# Side-chain swaps in a minibinder against a Paenibacillaceae helix-turn-helix protein

The target was a helix-turn-helix protein from Paenibacillaceae, possibly a single domain of a longer chain.

Target sequence: MKSWSEKKKELKSIDPKRMNELEAVAQLVNAIHQRRVELGWTQKELAVKVGLHQESIARIENGGSIPRLDTVFKLALALGMKLSLHGMEEAASASVG

Starting binder, 83 residues in three helices: SLLERLLEEYGRLSEKIMALVDYVPEKFKDEFIYLNASFVAKLGSVAGEDVEEREKVVRIFIELMKNLYERVKAKLAEIKAAQ

Computed backbone of the complex, before any changes:
Amino acid sequence: MKSWSEKKKELKSIDPKRMNELEAVAQLVNAIHQRRVELGWTQKELAVKVGLHQESIARIENGGSIPRLDTVFKLALALGMKLSLHGMEEAASASVG
Amino acid sequence: SLLERLLEEYGRLSEKIMALVDYVPEKFKDEFIYLNASFVAKLGSVAGEDVEEREKVVRIFIELMKNLYERVKAKLAEIKAAQ
Repeated sequence: MKSWSEKKKELKSIDPKRMNELEAVAQLVNAIHQRRVELGWTQKELAVKVGLHQESIARIENGGSIPRLDTVFKLALALGMKLSLHGMEEAASASVG
Repeated sequence: SLLERLLEEYGRLSEKIMALVDYVPEKFKDEFIYLNASFVAKLGSVAGEDVEEREKVVRIFIELMKNLYERVKAKLAEIKAAQ
């Protein structure tokens, strides 16, 4: 299978900025998913806490839909996470993980 | 192996969509990019797991790619019929 770096080169007809935006959203959603797994929660338990259907959680976690920002915040808060932004020059010590 | 065959199937579906995606509305490009990015992130998350867990992830994304491919084809047919 081709690496993501190779796939990005093949997608050059798509705006590189848009690619970076969507890649960042996918990484953020994956981090939220990993937090749910760390806590031992089921998708159903998370769905109940945030007022969504289990199928909606499954679609978000598996890349089936791009979540709205308010949905991302709801998930993060329910999982005991805070979302924060850092400047690029400052990010070396504040990176996620 | 089964995992290699599944990864090849994902790759073939991805190439089919890639060939069509410039001819349909931009939301389909967004879906395609996001699905690929999500796949890579999820596979990275399970890289240390059993092969069965990795195969499960690839199967899920194959089904999502199939769904996207069918919707892209349907949209393209709709556009061509309106011309």

The site on the target ran from an early helix carrying W4, K7 and E10, through a loop spanning L11 to I14, and along a helical stretch from R18 to Q34. It also included R59 to P67, where a later helix gave way to a loop. The binder laid helix 2 across this surface, flanked by helices 1 and 3.

All structures and outcomes here were computed, with no binding measurements to back them. Each round made one or more swaps in the baseline, the best binder so far, and swaps were carried forward only if the variant improved on it.

## Round 1: K42R

The predicted effect of K42R, in helix 2, was positive, and the swap was kept. Lysine had simply rested against target H33. Arginine held that contact and added hydrogen bonds to target N30, H33, N62 and the E61 backbone. Its broad guanidinium group donates in several directions, which probably suited this cluster of polar groups.

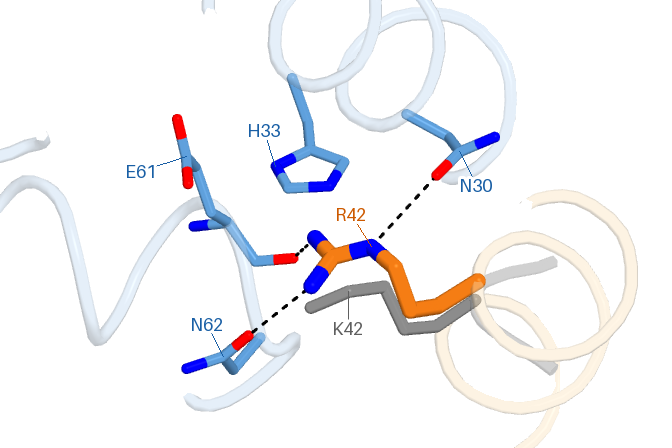
K42R is shown with the old side chain in gray, the new one in orange, and target N30, H33, E61 and N62 in blue. Each close-up shows one of several predicted models, with close polar atoms joined by dashes; a bond that most other predictions lack is treated as absent in the text.

## Round 2: Y34H

Y34H, in helix 2, was strongly disfavored by the calculation. Tyrosine had nestled among target L22, V25, A26, G63, S65 and I66, bridging a helix and a loop. With histidine, the binder could not be placed reliably. A smaller, more polar ring may have filled this largely nonpolar hollow poorly.

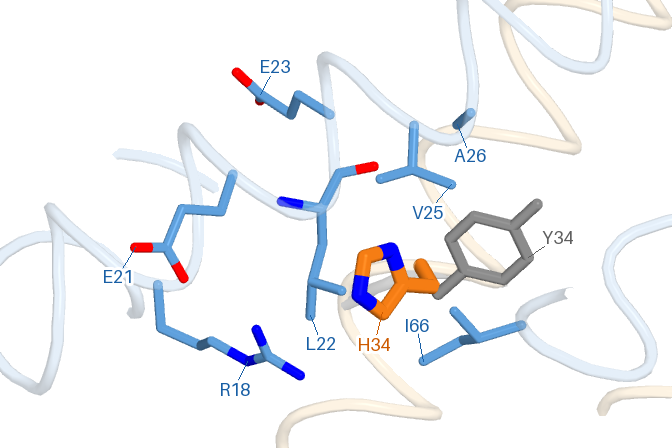
Y34H is laid onto the earlier design's pose, beside target R18, E21, L22, E23, V25, A26 and I66.

## Round 3: E15D and D22T

With E15D and D22T in helix 1, the variant was expected to be a stronger binder, and it became the baseline. Binder E15 had only grazed target K2, whereas the shorter aspartate formed salt bridges with target K2 and K7, despite the like charge of target E10 nearby. Position 22 had no lasting contact before or after. The salt bridges offered a plausible explanation, but neither swap was tested alone.

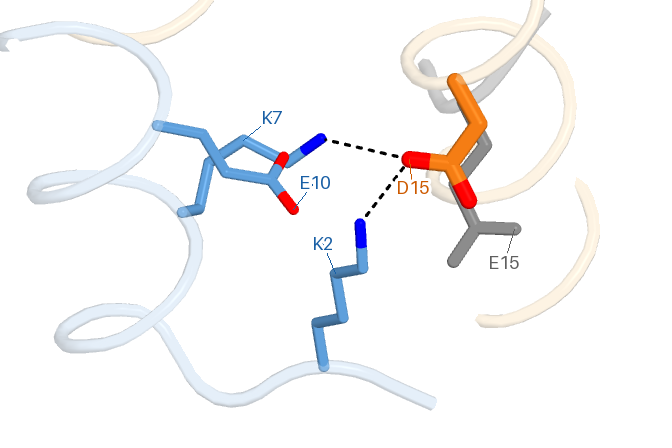
E15D is shown with target K2, K7 and E10.

## Round 4: L7M, F32I and A37M

Together, L7M, F32I and A37M had a large negative predicted effect. In helix 1, L7 had touched target M1. In helix 2, F32 had covered target L11 and I14, and A37 had sat against target E23. The variant gave no trustworthy model of the complex. Losing the aromatic ring or crowding the alanine's space could have been responsible, though the swaps could not be separated.

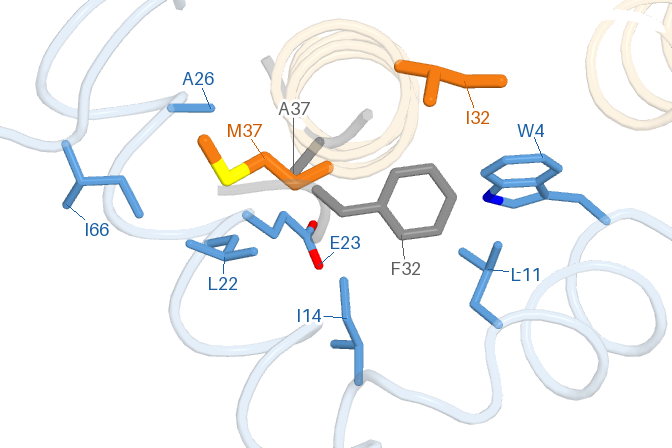
A37M and F32I appear among target W4, L11, I14, L22, E23, A26 and I66.

## Round 5: T22D and I33V

T22D with I33V left the prediction essentially unchanged, so the baseline stood. Aspartate gave position 22 a hydrogen bond to target S13, which threonine had lacked. In helix 2, valine retained isoleucine's contacts with target M19 and L22 and also met W4 and I14. Contacts along helix 1 were both gained and lost, with no net benefit.

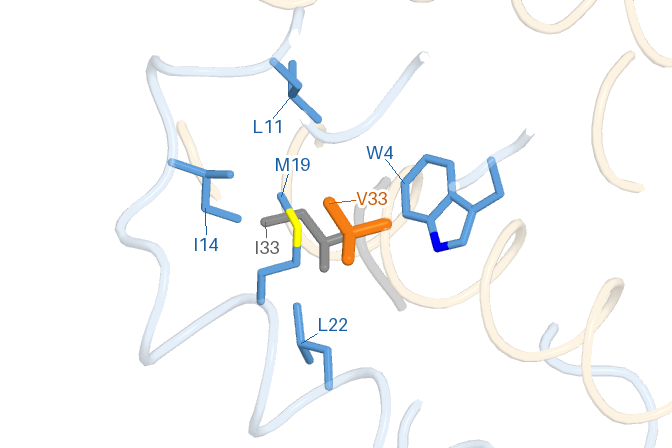
I33V is shown with target W4, L11, I14, M19 and L22.

## Round 6: S14Q, M18L and T22D

The helix 1 swaps S14Q, M18L and T22D were favored by the calculation, and all were carried forward. Glutamine preserved serine's hydrogen bond to target K7 and also lay against that lysine. Methionine had touched target E10 and I14, while leucine met K7, E10 and L11. Binder D22 leaned on target K12 and hydrogen-bonded to its backbone. Helix 1 seemed to sit more snugly, although no single swap could claim the gain.

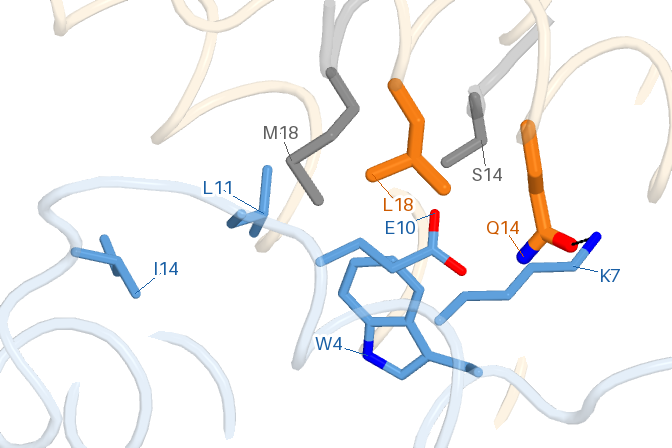
M18L and S14Q appear beside target W4, K7, E10, L11 and I14.

## Round 7: E8L and R42N

The variant carrying E8L and R42N was expected to be a much weaker binder. E8, in helix 1, had only brushed target M1, but R42 had engaged target N30, H33, E61 and N62. Neither replacement held a contact, and binder A41 lost its backbone hydrogen bond to target N30. Asparagine's short reach was the likelier cause, though E8L may have contributed.

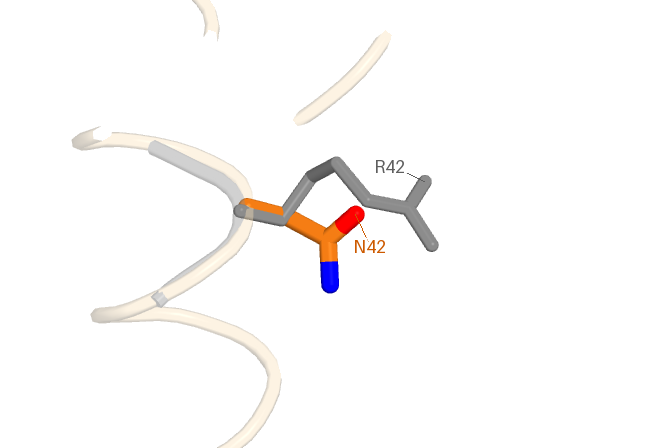
R42N is shown with the old binder laid onto the new pose and no target residue near enough to draw.

## Round 8: K29Y and L35Y

For K29Y and L35Y, both in helix 2, the predicted effect was strongly negative. Lysine had lain along target L11 and I14 and hydrogen-bonded to the K12 backbone. Tyrosine instead met target I14 and D15, and binder D22 also lost its hold on target K12. Position 35 touched target G63 either way. The bulky rings may have disturbed the fit against these target loops.

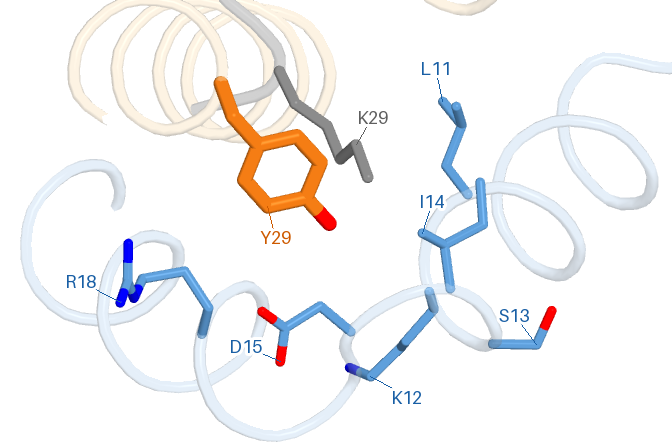
K29Y is shown with target L11, K12, S13, I14, D15 and R18.

## Round 9: K29I and R42F

K29I combined with R42F was heavily disfavored by the calculation. Isoleucine rested on target S13 and I14, and phenylalanine on target H33 and E61. Both stayed at the interface, but neither side chain could supply its predecessor's hydrogen bonding. Nonpolar contact was apparently a poor substitute at one or both positions.

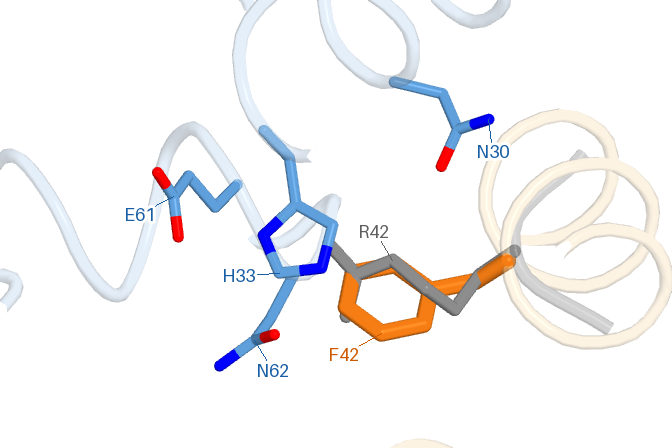
R42F appears with target N30, H33, E61 and N62.

## Round 10: K29R

K29R alone made no appreciable difference to the prediction and was not kept. Arginine touched and hydrogen-bonded to target S13, replacing lysine's contacts with target L11, K12 and I14. This loop seemed to accept more than one arrangement of a long polar side chain.

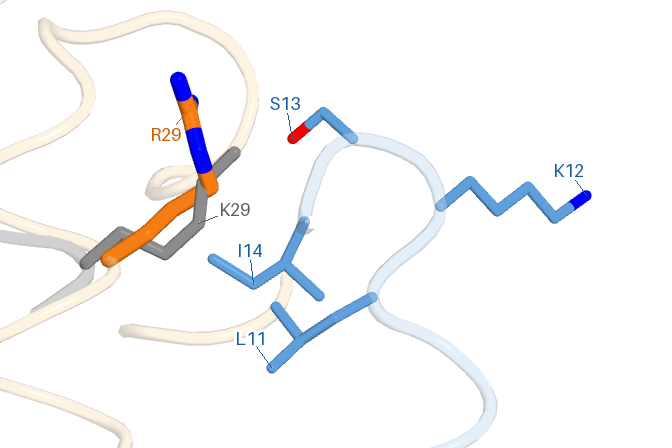
K29R is shown beside target L11, K12, S13 and I14.

## Round 11: L18Q and D22W

L18Q and D22W gave what was expected to be a far weaker binder. Leucine had fitted against target K7, E10 and L11, whereas glutamine only skimmed the surface. Tryptophan reached target I14 but gave up aspartate's hydrogen bond to the K12 backbone. Binder Q14 also lost its hydrogen bond to target K7, suggesting that the pair loosened helix 1 more widely.

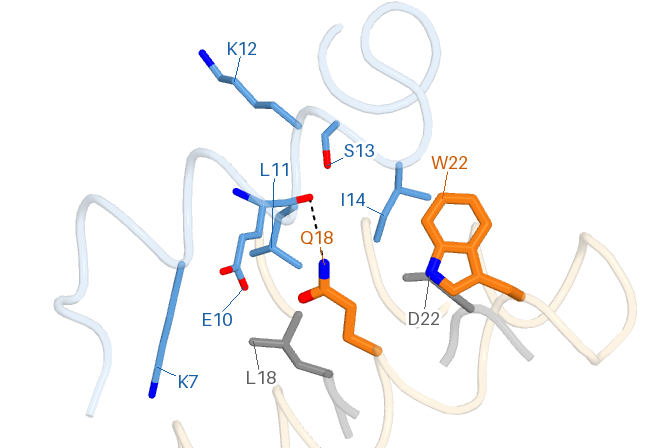
L18Q and D22W appear with target K7, E10, L11, K12, S13 and I14.

## Round 12: K29Q and L64E

K29Q with L64E had a positive predicted effect, and both entered the baseline. Glutamine exchanged lysine's loop contacts for a hydrogen bond to target S13. In helix 3, glutamate maintained leucine's contact with target N62, added G64 and formed a salt bridge with target R59. Elsewhere, binder D22 and S45 gained hydrogen bonds to target S13 and N30, respectively, while R42 lost its bond to target N62. Either swap could have supplied the improvement.

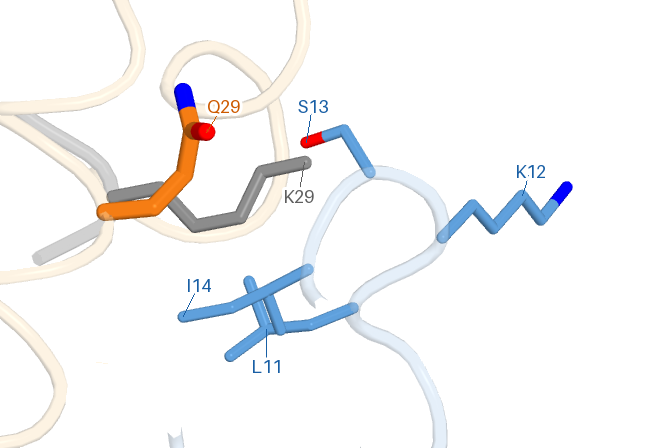
K29Q is shown with target L11, K12, S13 and I14.

## Round 13: V21L, Y34F and R71H

V21L, Y34F and R71H were together neither favored nor disfavored, and the baseline stayed. Position 21, in helix 1, remained at the fringe of target L11. Histidine, in helix 3, removed a positive charge from near target R59. Phenylalanine retained tyrosine's contacts and added target V29. Read alongside Y34H, this suggested that a large, mostly nonpolar ring mattered more than the hydroxyl.

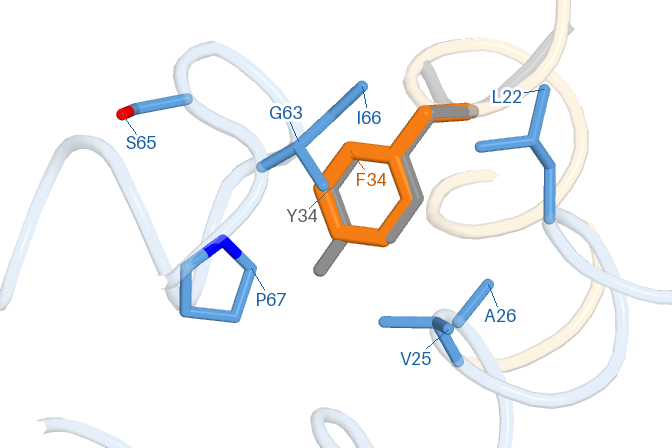
Y34F appears among target L22, V25, A26, G63, S65, I66 and P67.

## Round 14: I33V

On its own, I33V had a neutral predicted effect and was not adopted. Both side chains touched target I14, M19 and L22, with valine trading target L11 for W4. This hydrophobic patch appeared to accommodate either branched residue.

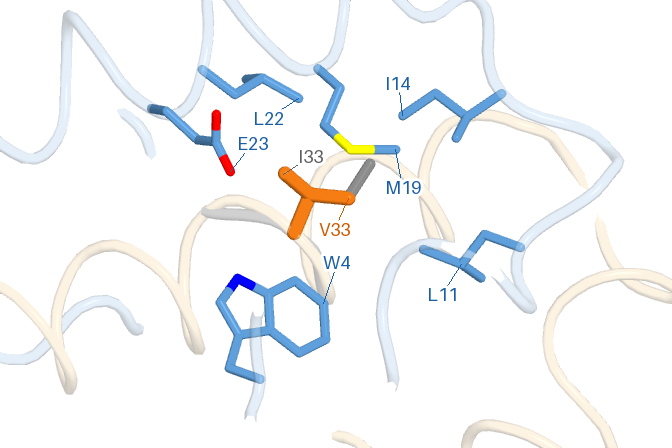
I33V is shown with target W4, L11, I14, M19, L22 and E23.

## Round 15: I33V and E64A

With I33V and E64A, the variant was expected to bind about as well as the baseline, which was retained. Valine again met target W4, M19 and L22. Alanine lost the salt bridge to target R59 and scarcely reached N62. Since I33V alone had been neutral, the salt bridge appeared dispensable, a reason for caution in crediting it with the gain in round 12.

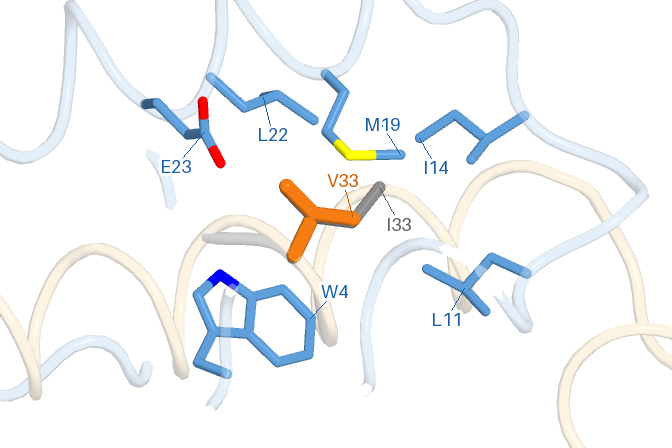
I33V appears beside target W4, L11, I14, M19, L22 and E23.

## Round 16: D15P, V40L and R71L

D15P, V40L and R71L were disfavored as a group. Proline gave up aspartate's salt bridge to target K7. Position 40, in helix 2, still touched target W4, and L71 made no stable contact where arginine had been near target R59. Proline was the natural suspect, since it also disrupts helical hydrogen bonding, but it was not tested separately.

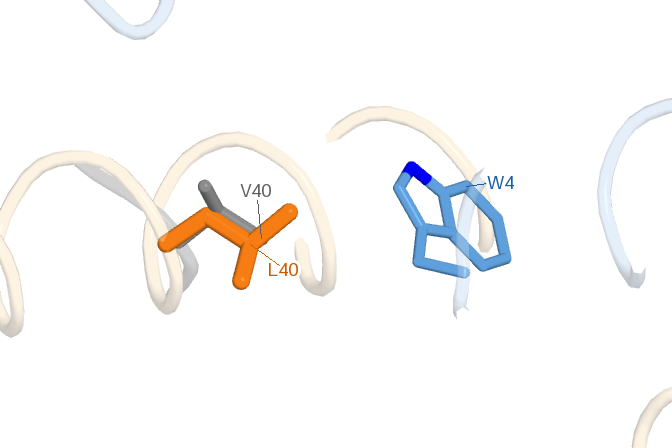
V40L is shown next to target W4.

## Round 17: L35I and R42K

The predicted effect of L35I with R42K was negative. Isoleucine had less contact with target G63 than leucine had. Lysine touched and hydrogen-bonded to target H33 but lacked arginine's bonds to target N30 and the E61 backbone. Although L35I may have played a part, this agreed with round 1: positive charge alone did not seem to replace arginine.

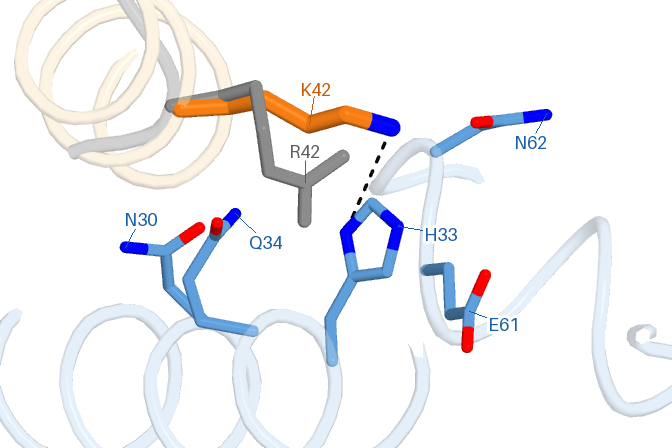
R42K appears with target N30, H33, Q34, E61 and N62.

## Round 18: N36F and S45Y

After N36F and S45Y in helix 2, the design was expected to be a much weaker binder. Phenylalanine extended asparagine's contact with target W4 to K7 and L11. Tyrosine lay on target H33 and Q34 but lost serine's hydrogen bond to N30. Meanwhile, binder G11 and Q14 lost their hydrogen bonds to target K7, and L18 parted from target L11. The rings may have made their contacts by displacing more useful ones.

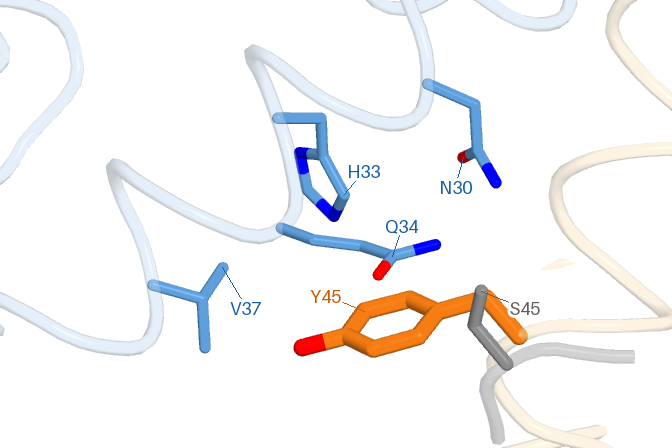
S45Y is shown with target N30, H33, Q34 and V37.

## Round 19: G48L

G48L, in the loop after helix 2, was strongly disfavored by the calculation. Neither residue had a lasting target contact, so direct interactions did not explain the result. Farther away, binder D22 lost its bond to the target K12 backbone, and I33 parted from target I14. Glycine may have allowed a loop shape that leucine could not readily adopt.

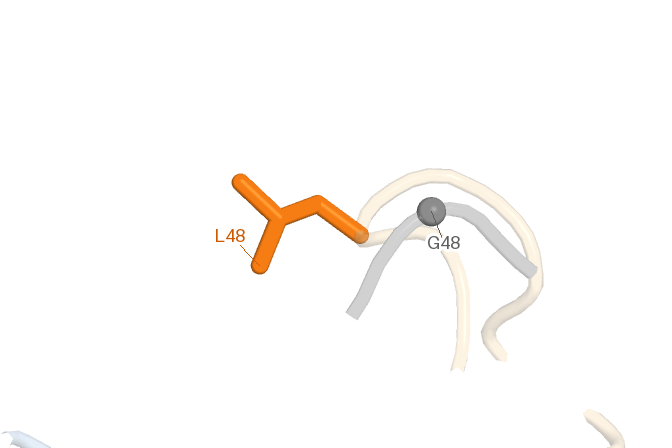
G48L is shown with the old binder laid onto the new pose and no target residue close enough to draw.

## The resulting design

The best design was the baseline from round 12, predicted to be a much stronger binder than the start. It carried S14Q, E15D, M18L, K29Q, K42R and L64E, with position 22 back at its original aspartate. Its interface was modelled with confidence.

Final sequence: SLLERLLEEYGRLQDKILALVDYVPEKFQDEFIYLNASFVARLGSVAGEDVEEREKVVRIFIEEMKNLYERVKAKLAEIKAAQ

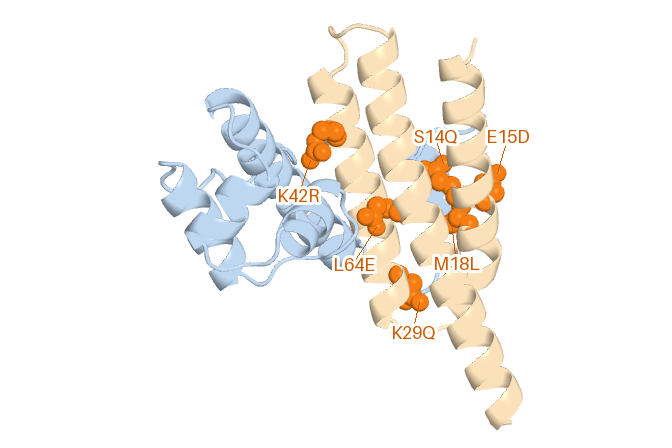
The whole final complex is shown with the target in pale blue, the binder in pale orange, and side chains that differ from the start as orange spheres.

## What the predictions favored against this target

Binder helix 2 carried most of the interface, and the clearest preferences were at positions 34 and 42. The predictions favored tyrosine at 34, with phenylalanine apparently tolerated, in the hollow around target V25, A26 and I66. At 42 they favored arginine, reaching target N30, H33 and the E61 backbone. Isoleucine or valine served at 33, against target M19 and L22, and a flexible polar residue suited 29, beside the target loop around S13.

On helix 1, the favored combination was Q14 and D15 for polar bonds to target K7, L18 for nonpolar contact with target L11, and D22 for hydrogen bonds to the adjoining loop. Helix 3 appeared more permissive at positions 64 and 71.

The predictions argued directly against histidine at 34 and leucine in place of G48. With less certainty, because the swaps came in groups, they also argued against proline at 15, glutamine at 18, giving up the ring at 32, and placing bulky hydrophobic or aromatic side chains at 22, 29, 35, 36, 37 or 45.